Researcher: The target is the archaeal UPF0235 protein AYK25_04275, and the site is a patch of strands and loops.

The target sequence is: MTSFTEAIKESKEGALLYLIVAPRSSQTVFPYKFNQWRKSIEIKVASAAKDNKANTEMIETLARFFQLSSNDVIIVNGEKSKEKIVCLRKVSKEIVIEKLKRFIHE

The starting design, a 93-residue helical minibinder, is: HRLTPAELRARAQRQERGLLRAYERAARRRRLTPAQQEAVREGRRAMLALAEEFRRALEGVEDPEELRSIGAQYYEDLSEEKEEAIHDAREAQ

Modelled complex:
């Protein structure tokens, strides 16, 4: 069985987080769940707008969750896609896993 | 009682076809503007692309328990994609 930790990889600048974004949710949810076959963590965003507003909502949500500045949450791949890779600067893979563990393994 | 890997894959294909047919029926129940027609085509392409990703994700997976878990998740994902496609088509100008 694939672990949620497969959605998180080390980076020289911090950690990489593999995400799937679902727009037009009734409320913003992160983390929502681990998608096993896509090896990504799901985030639900409330925005119905195209790429820019959903991306901004995602960045702000991640920054709050990981206690980072929005400037330290950088989309590395998939800016126009539901499947995204985001770099979380100044945080280790281990810290990312620690923070997520309480919310996904239920 | 347990399904083989081939049978689990076949079940997922049948579920995919069922969701696509449901989507196309919903799209045909109304007069569509050109923008709505384009949204329907885009939604269909997105659902088919998800099926392609699923097929690739199954390559080399032989454990029936893992196949069943992946198939269930795929069905949920494809169902959500269908609902989003319907929503997008209805909101198109």
């Amino acid at each position: 069985m694939t672990s949620f930790t497969e959605a998180i990889k080390e980076s020289k600048e911090g950690a990489l987080l593999y995400l799937i974004v679902a727009p037009r949710s009734s409320q913003t949810v992160f983390p929502y769940k681990f998608n096993q076959w896509r090896k990504s963590i799901e985030i639900k965003v409330a925005s119905a707008a195209k790429d820019n507003k959903a991306n901004t909502e995602m960045i702000e949500t991640l920054a709050r969750f990981f206690q980072l500045s929005s400037n330290d949450v950088i989309i590395v791949n998939g800016e126009k896609s539901k499947e995204k890779i985001v770099c979380l600067r100044k945080v280790s893979k281990e810290i990312v896993i620690e923070k997520l563990k309480r919310f996904i393994h239920e | 009682h347990r399904l083989t890997p081939a049978e689990l894959r076949a079940r997922a294909q049948r579920q995919e076809r069922g969701l696509l047919r449901a989507y196309e029926r919903a799209a045909r129940r109304r007069r569509l503007t050109p923008a709505q027609q384009e949204a329907v085509r885009e939604g269909r392409r997105a659902m088919l692309a998800l099926a392609e990703e699923f097929r690739r994700a199954l390559e080399g997976v032989e454990d029936p328990e893992e196949l069943r878990s992946i198939g269930a998740q795929y069905y949920e994902d494809l169902s959500e994609e269908k609902e989003e496609a319907i929503h997008d088509a209805r909101e198109a100008q």

How do they meet?

Modeller: Every structure and binding effect here is inferred by computation rather than observed. Binder helices 2 and 3 gather around Trp37, in a target loop. Acidic binder residues pair with the target's Arg24, Lys33, Arg38 and Lys82. Each trial mutates the parent, meaning the best design so far.

Researcher: What does Gln73Thr, in binder helix 3, do?

Modeller: The modelled interface deteriorates. Gln73 lies against target Asn35 and Trp37, whereas the threonine variant has no reliable placement. A shorter, branched side chain may not reach them.

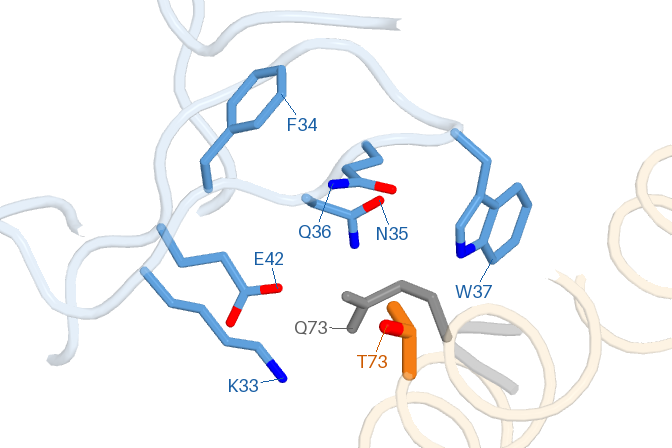
Gln73Thr, with the old side chain gray, the new one orange, and target residues, including Asn35 and Trp37, blue. In every panel, a dashed line is a polar contact in that particular model; the discussion ignores those that don't recur across predictions.

Researcher: And Gln73Val?

Modeller: Again the modelled interface deteriorates, with no trustworthy docking. Valine resembles threonine without the hydroxyl, so their shared shape may suit target Asn35 and Trp37 poorly.

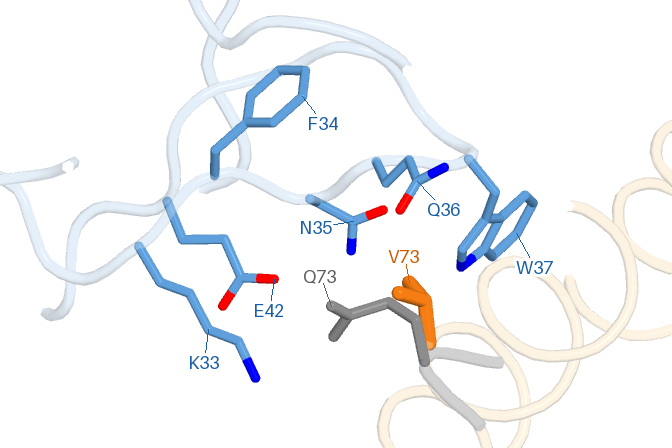
Gln73Val overlaid on the parent's pose, near target Asn35 and Trp37.

Researcher: What about Arg90Glu, late in helix 3?

Modeller: The modelled interface improves, and this becomes the parent. Neither residue touches the target steadily. Elsewhere, binder Glu42 and Glu91 gain salt bridges to target Lys50 and Arg24 respectively, and binder Gln73 gains a hydrogen bond to target Phe34's backbone. Reversing the charge plausibly suits this basic surface.

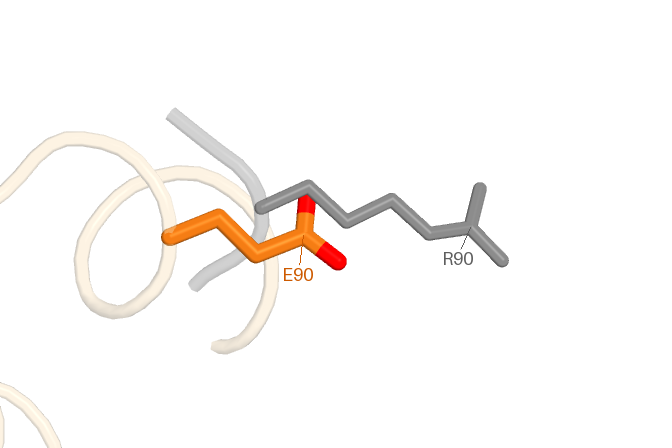
Arg90Glu, with no target residue near enough to draw.

Researcher: How does Gln73Asn fare?

Modeller: It makes the modelled interface deteriorate sharply. Gln73 hydrogen-bonds to the backbone of target Phe34 and Gln36, while the variant cannot be placed confidently. Asparagine keeps the amide but is one carbon shorter, suggesting that reach matters.

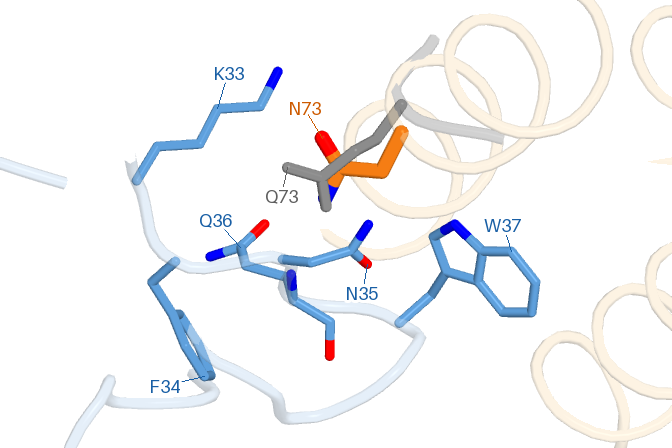
Gln73Asn overlaid on the parent's pose, near target Phe34 through Trp37.

Researcher: And Glu84Gln, in helix 3?

Modeller: The modelled interface deteriorates greatly, leaving the binder's position uncertain. Glu84 rests against target Pro23 and Lys82, forming a salt bridge with the lysine. Glutamine is similar in size but neutral, which points to the charge.

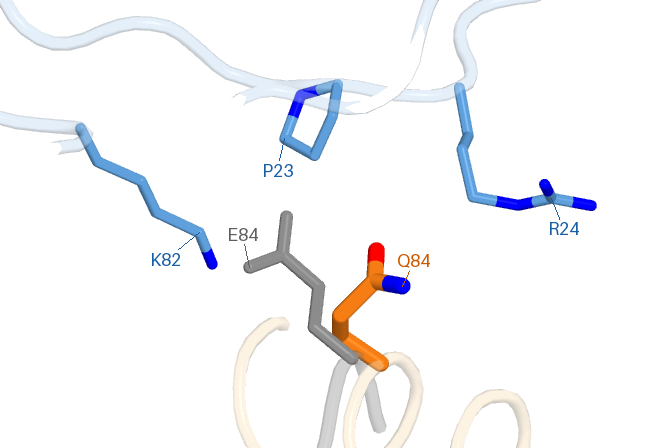
Glu84Gln beside target Pro23, Arg24 and Lys82.

Researcher: What happens with Phe54Leu, in helix 2?

Modeller: There is a large deterioration in the modelled interface. Phe54 presses against target Trp37, and no dependable arrangement emerges with leucine. Though hydrophobic, it probably cannot replace the ring's broad surface.

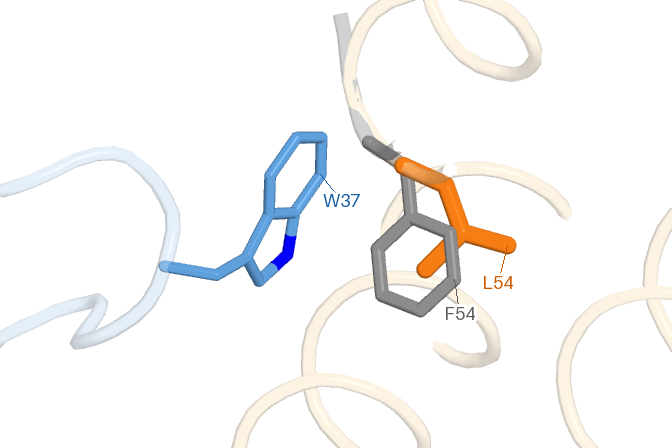
Phe54Leu overlaid on the parent's pose, beside target Trp37.

Researcher: What of Asp88Tyr, in helix 3?

Modeller: The modelled interface deteriorates badly. Asp88 forms salt bridges with target Arg24 and Lys50, which a bulky, neutral tyrosine cannot make. That may be why the variant's docking is unresolved.

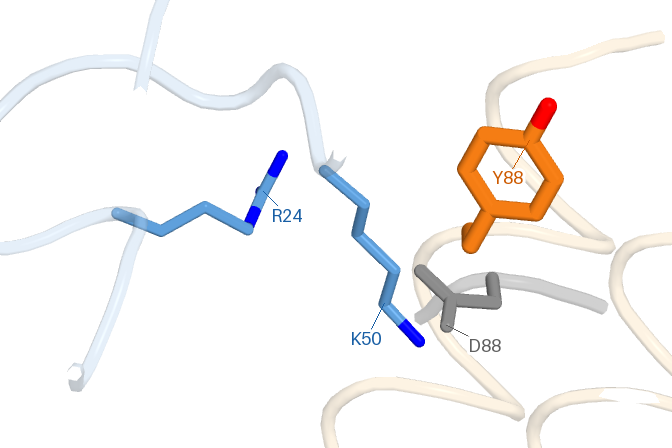
Asp88Tyr with target Arg24 and Lys50.

Researcher: And Glu84Ile?

Modeller: Here the modelled interface deteriorates severely, with no credible pose. Isoleucine might suit target Pro23, but like glutamine it cannot pair with target Lys82, strengthening the case for an acid.

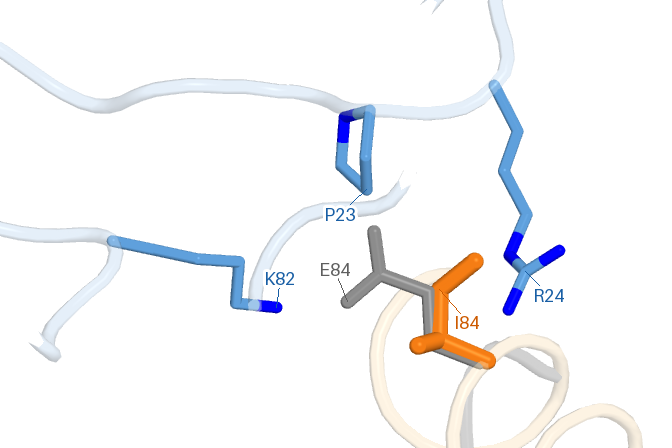
Glu84Ile overlaid on the parent's pose, near target Pro23, Arg24 and Lys82.

Researcher: What does Ile70Leu do in helix 3?

Modeller: It improves the modelled interface and is carried forward. Isoleucine touches target Trp37, while leucine touches both Trp37 and Gln36. Moving the branch away from the backbone may fit this loop better, even though binder Gln73 loses its hydrogen bond to target Phe34.

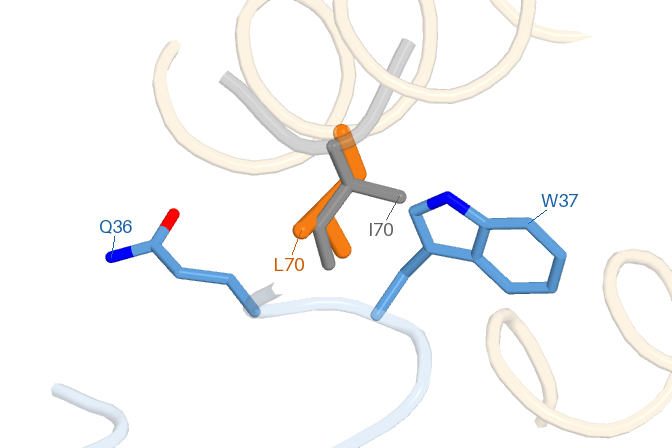
Ile70Leu beside target Gln36 and Trp37.

Researcher: And Tyr74Phe, a turn further along?

Modeller: The modelled interface is essentially unchanged, so the parent keeps tyrosine. Both rings lie against target Trp37, suggesting the hydroxyl is dispensable. Binder Asp88 gains a salt bridge to target Lys50, while binder Glu53 loses its bridge to target Arg38.

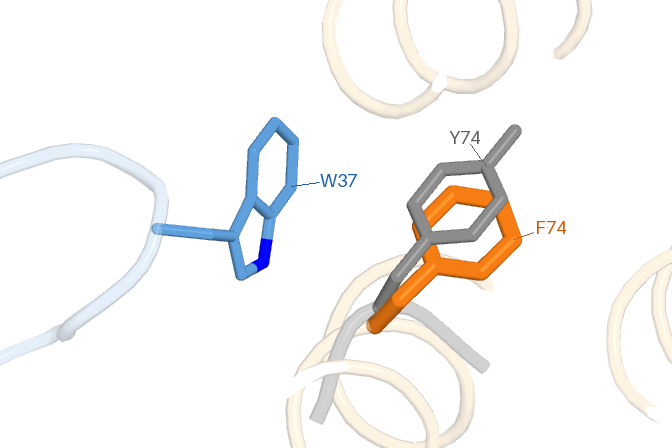
Tyr74Phe beside target Trp37.

Researcher: How about Glu53His, in helix 2?

Modeller: With histidine, the modelled interface deteriorates steeply and the docking becomes uncertain. Glu53 touches target Trp37 and pairs with Arg38, despite the target's like-charged Glu83 nearby. A mostly neutral ring may disturb both packing and pairing.

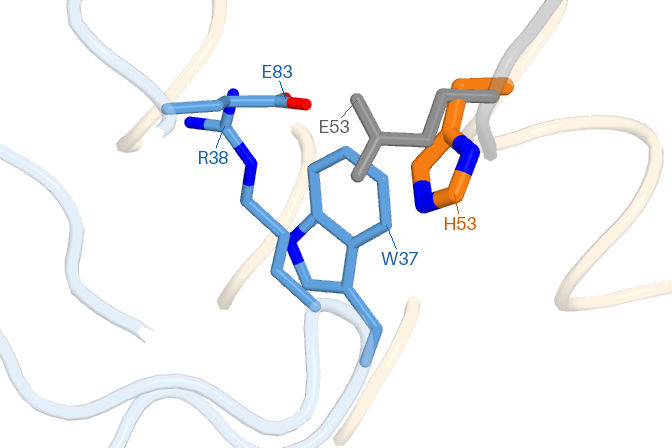
Glu53His overlaid on the parent's pose, near target Trp37, Arg38 and Glu83.

Researcher: And Glu91Trp, at the end of helix 3?

Modeller: The modelled interface deteriorates heavily, without a reliable placement. Glu91 only grazes target Arg24 in this parent, so its contacts hardly explain that. Lost negative charge or added bulk could contribute.

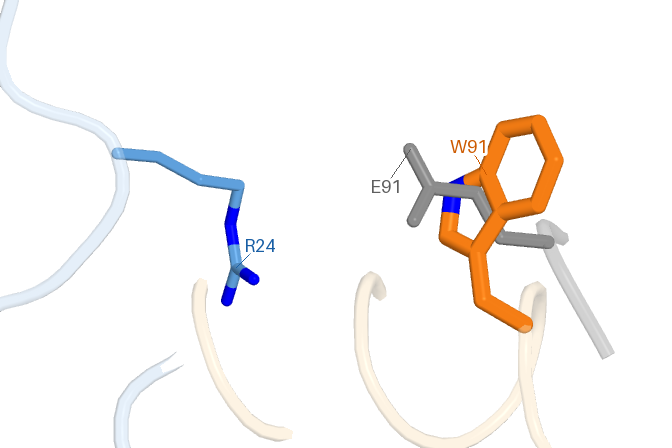
Glu91Trp near target Arg24.

Researcher: What follows from Leu50Phe, in helix 2?

Modeller: A large deterioration of the modelled interface. Leucine touches target Trp37, and phenylalanine also reaches Arg38, which loses its salt bridge with binder Glu53. Binder Glu84 and Asp88 gain bridges to target Arg24 and Lys50 respectively. Tyr74Phe loses the same Glu53 bridge harmlessly, so crowding by the ring may be the better explanation.

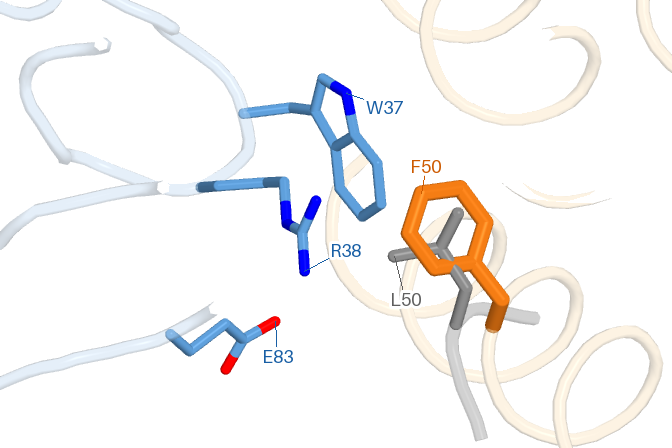
Leu50Phe with target Trp37, Arg38 and Glu83.

Researcher: And Leu70Glu?

Modeller: The modelled interface deteriorates drastically. Leucine's packing against target Gln36 and Trp37 gives way to an unsettled pose, probably because burying a charge there is costly.

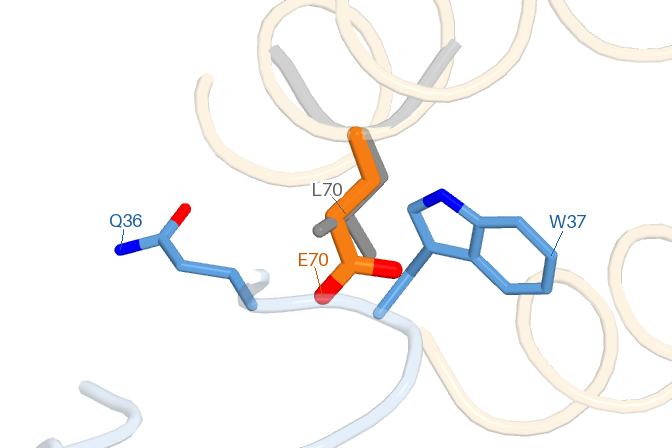
Leu70Glu overlaid on the parent's pose, beside target Gln36 and Trp37.

Researcher: What about Gln73Leu?

Modeller: This makes the modelled interface deteriorate greatly, with no convincing docking. Leucine might pack against target Asn35 and Trp37, but cannot reproduce glutamine's hydrogen bond to the Gln36 backbone. Together, the substitutions here suggest a need for both length and a polar tip.

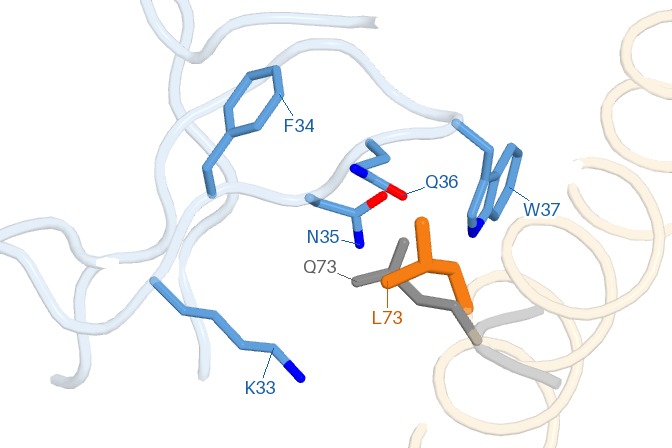
Gln73Leu overlaid on the parent's pose, near target Asn35, Gln36 and Trp37.

Researcher: And Tyr74Ile?

Modeller: The modelled interface deteriorates sharply. The ring against target Trp37 is gone, and the binder cannot be positioned with confidence. Since phenylalanine is tolerated, the aromatic surface seems to be what counts.

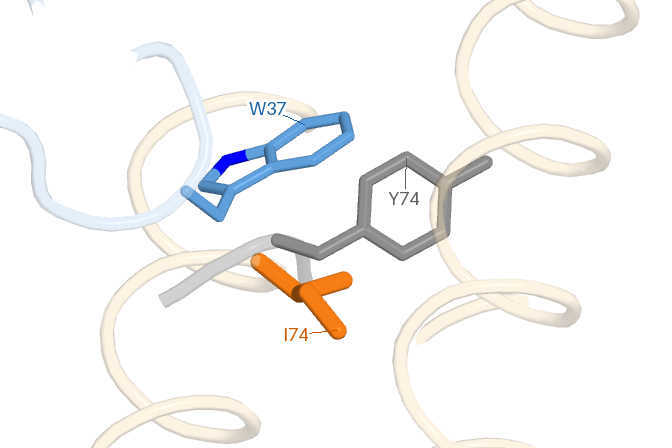
Tyr74Ile beside target Trp37.

Researcher: What does Glu66Phe do, early in helix 3?

Modeller: It brings a severe deterioration of the modelled interface. Glu66 has no stable target contact and the variant has no dependable pose, so contacts leave this unexplained.

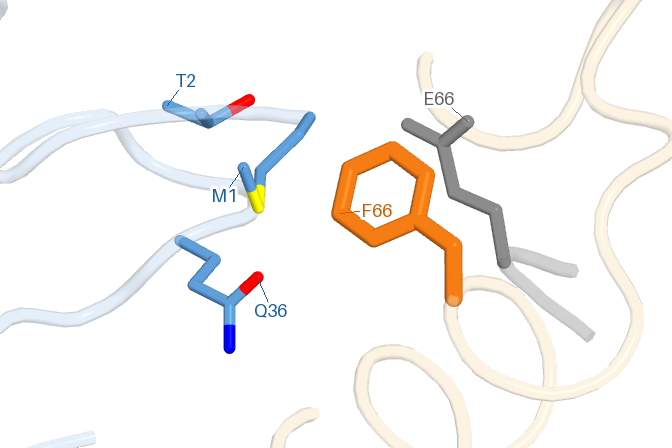
Glu66Phe near target Met1, Thr2 and Gln36.

Researcher: And His87Leu, further along that helix?

Modeller: The modelled interface improves, making this the parent. Histidine only brushes target Arg24, whereas leucine packs against it. Arginine has a hydrocarbon stem beneath its charged tip, which may welcome a nonpolar neighbor.

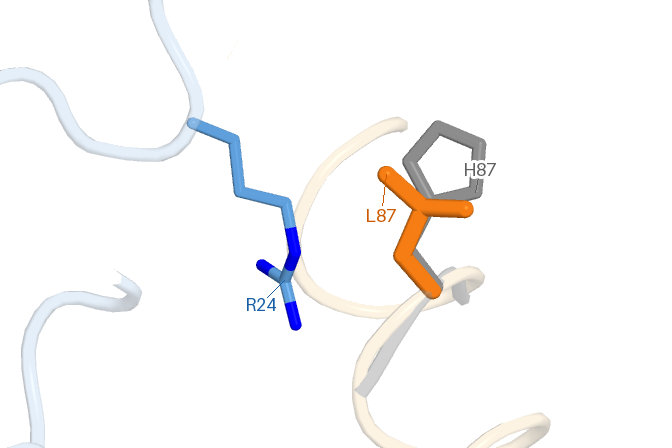
His87Leu beside target Arg24.

Researcher: How does Arg45Gln, in helix 2, fare?

Modeller: The modelled interface holds about level, and the parent stays. Neither residue makes a lasting target contact. Removing a positive charge apparently does not help everywhere.

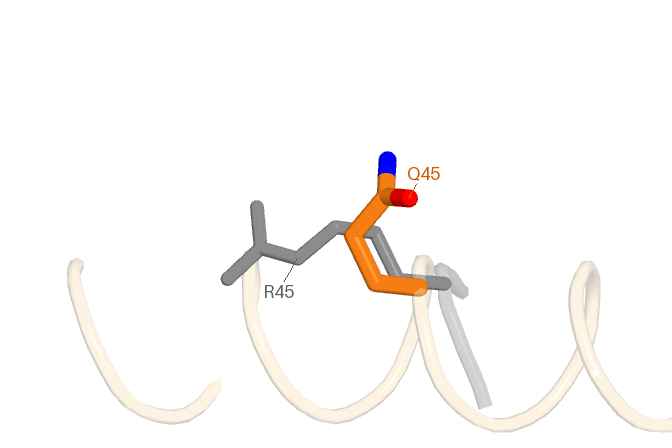
Arg45Gln, with no target residue near enough to draw.

Researcher: Which design is best overall?

Modeller: The one carrying Arg90Glu, Ile70Leu and His87Leu. Its interface is confidently predicted and greatly improved over the start.

Its sequence is: HRLTPAELRARAQRQERGLLRAYERAARRRRLTPAQQEAVREGRRAMLALAEEFRRALEGVEDPEELRSLGAQYYEDLSEEKEEAILDAEEAQ

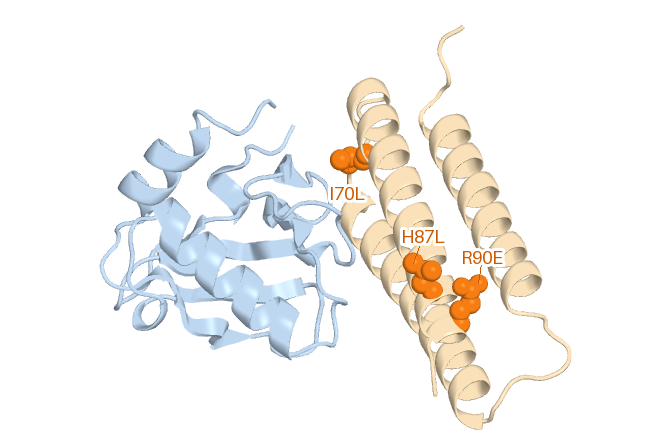
The final complex, with the target pale blue, the binder pale orange, and Ile70Leu, His87Leu and Arg90Glu as orange spheres.

Researcher: What does this target want from a binder?

Modeller: The predictions favor a snug enclosure for target Trp37, built from binder Leu50, Ala57 and Leu70, with aromatic rings at 54 and 74. Beside it, they favor Gln73 hydrogen-bonding to target Gln36's backbone. Binder Asp77 hydrogen-bonds to target Asn35 and Trp37, though no trial varies it.

Around that core, they favor acids facing the target's basic residues: binder Glu53 with Arg38, Glu76 with Lys33, Glu81 and Glu84 with Lys82, and Asp88 and Glu91 with Arg24. Leucine is preferred at binder position 87, against target Arg24, and glutamate at 90, despite lacking steady contact.

They disfavor replacing binder Gln73 with shorter or nonpolar residues, removing the rings at 54 or 74, and putting phenylalanine at 50 or an acid at 70. They also argue against giving up the acids at 53, 84, 88 and 91, and even at 66, where no steady contact warns of the cost.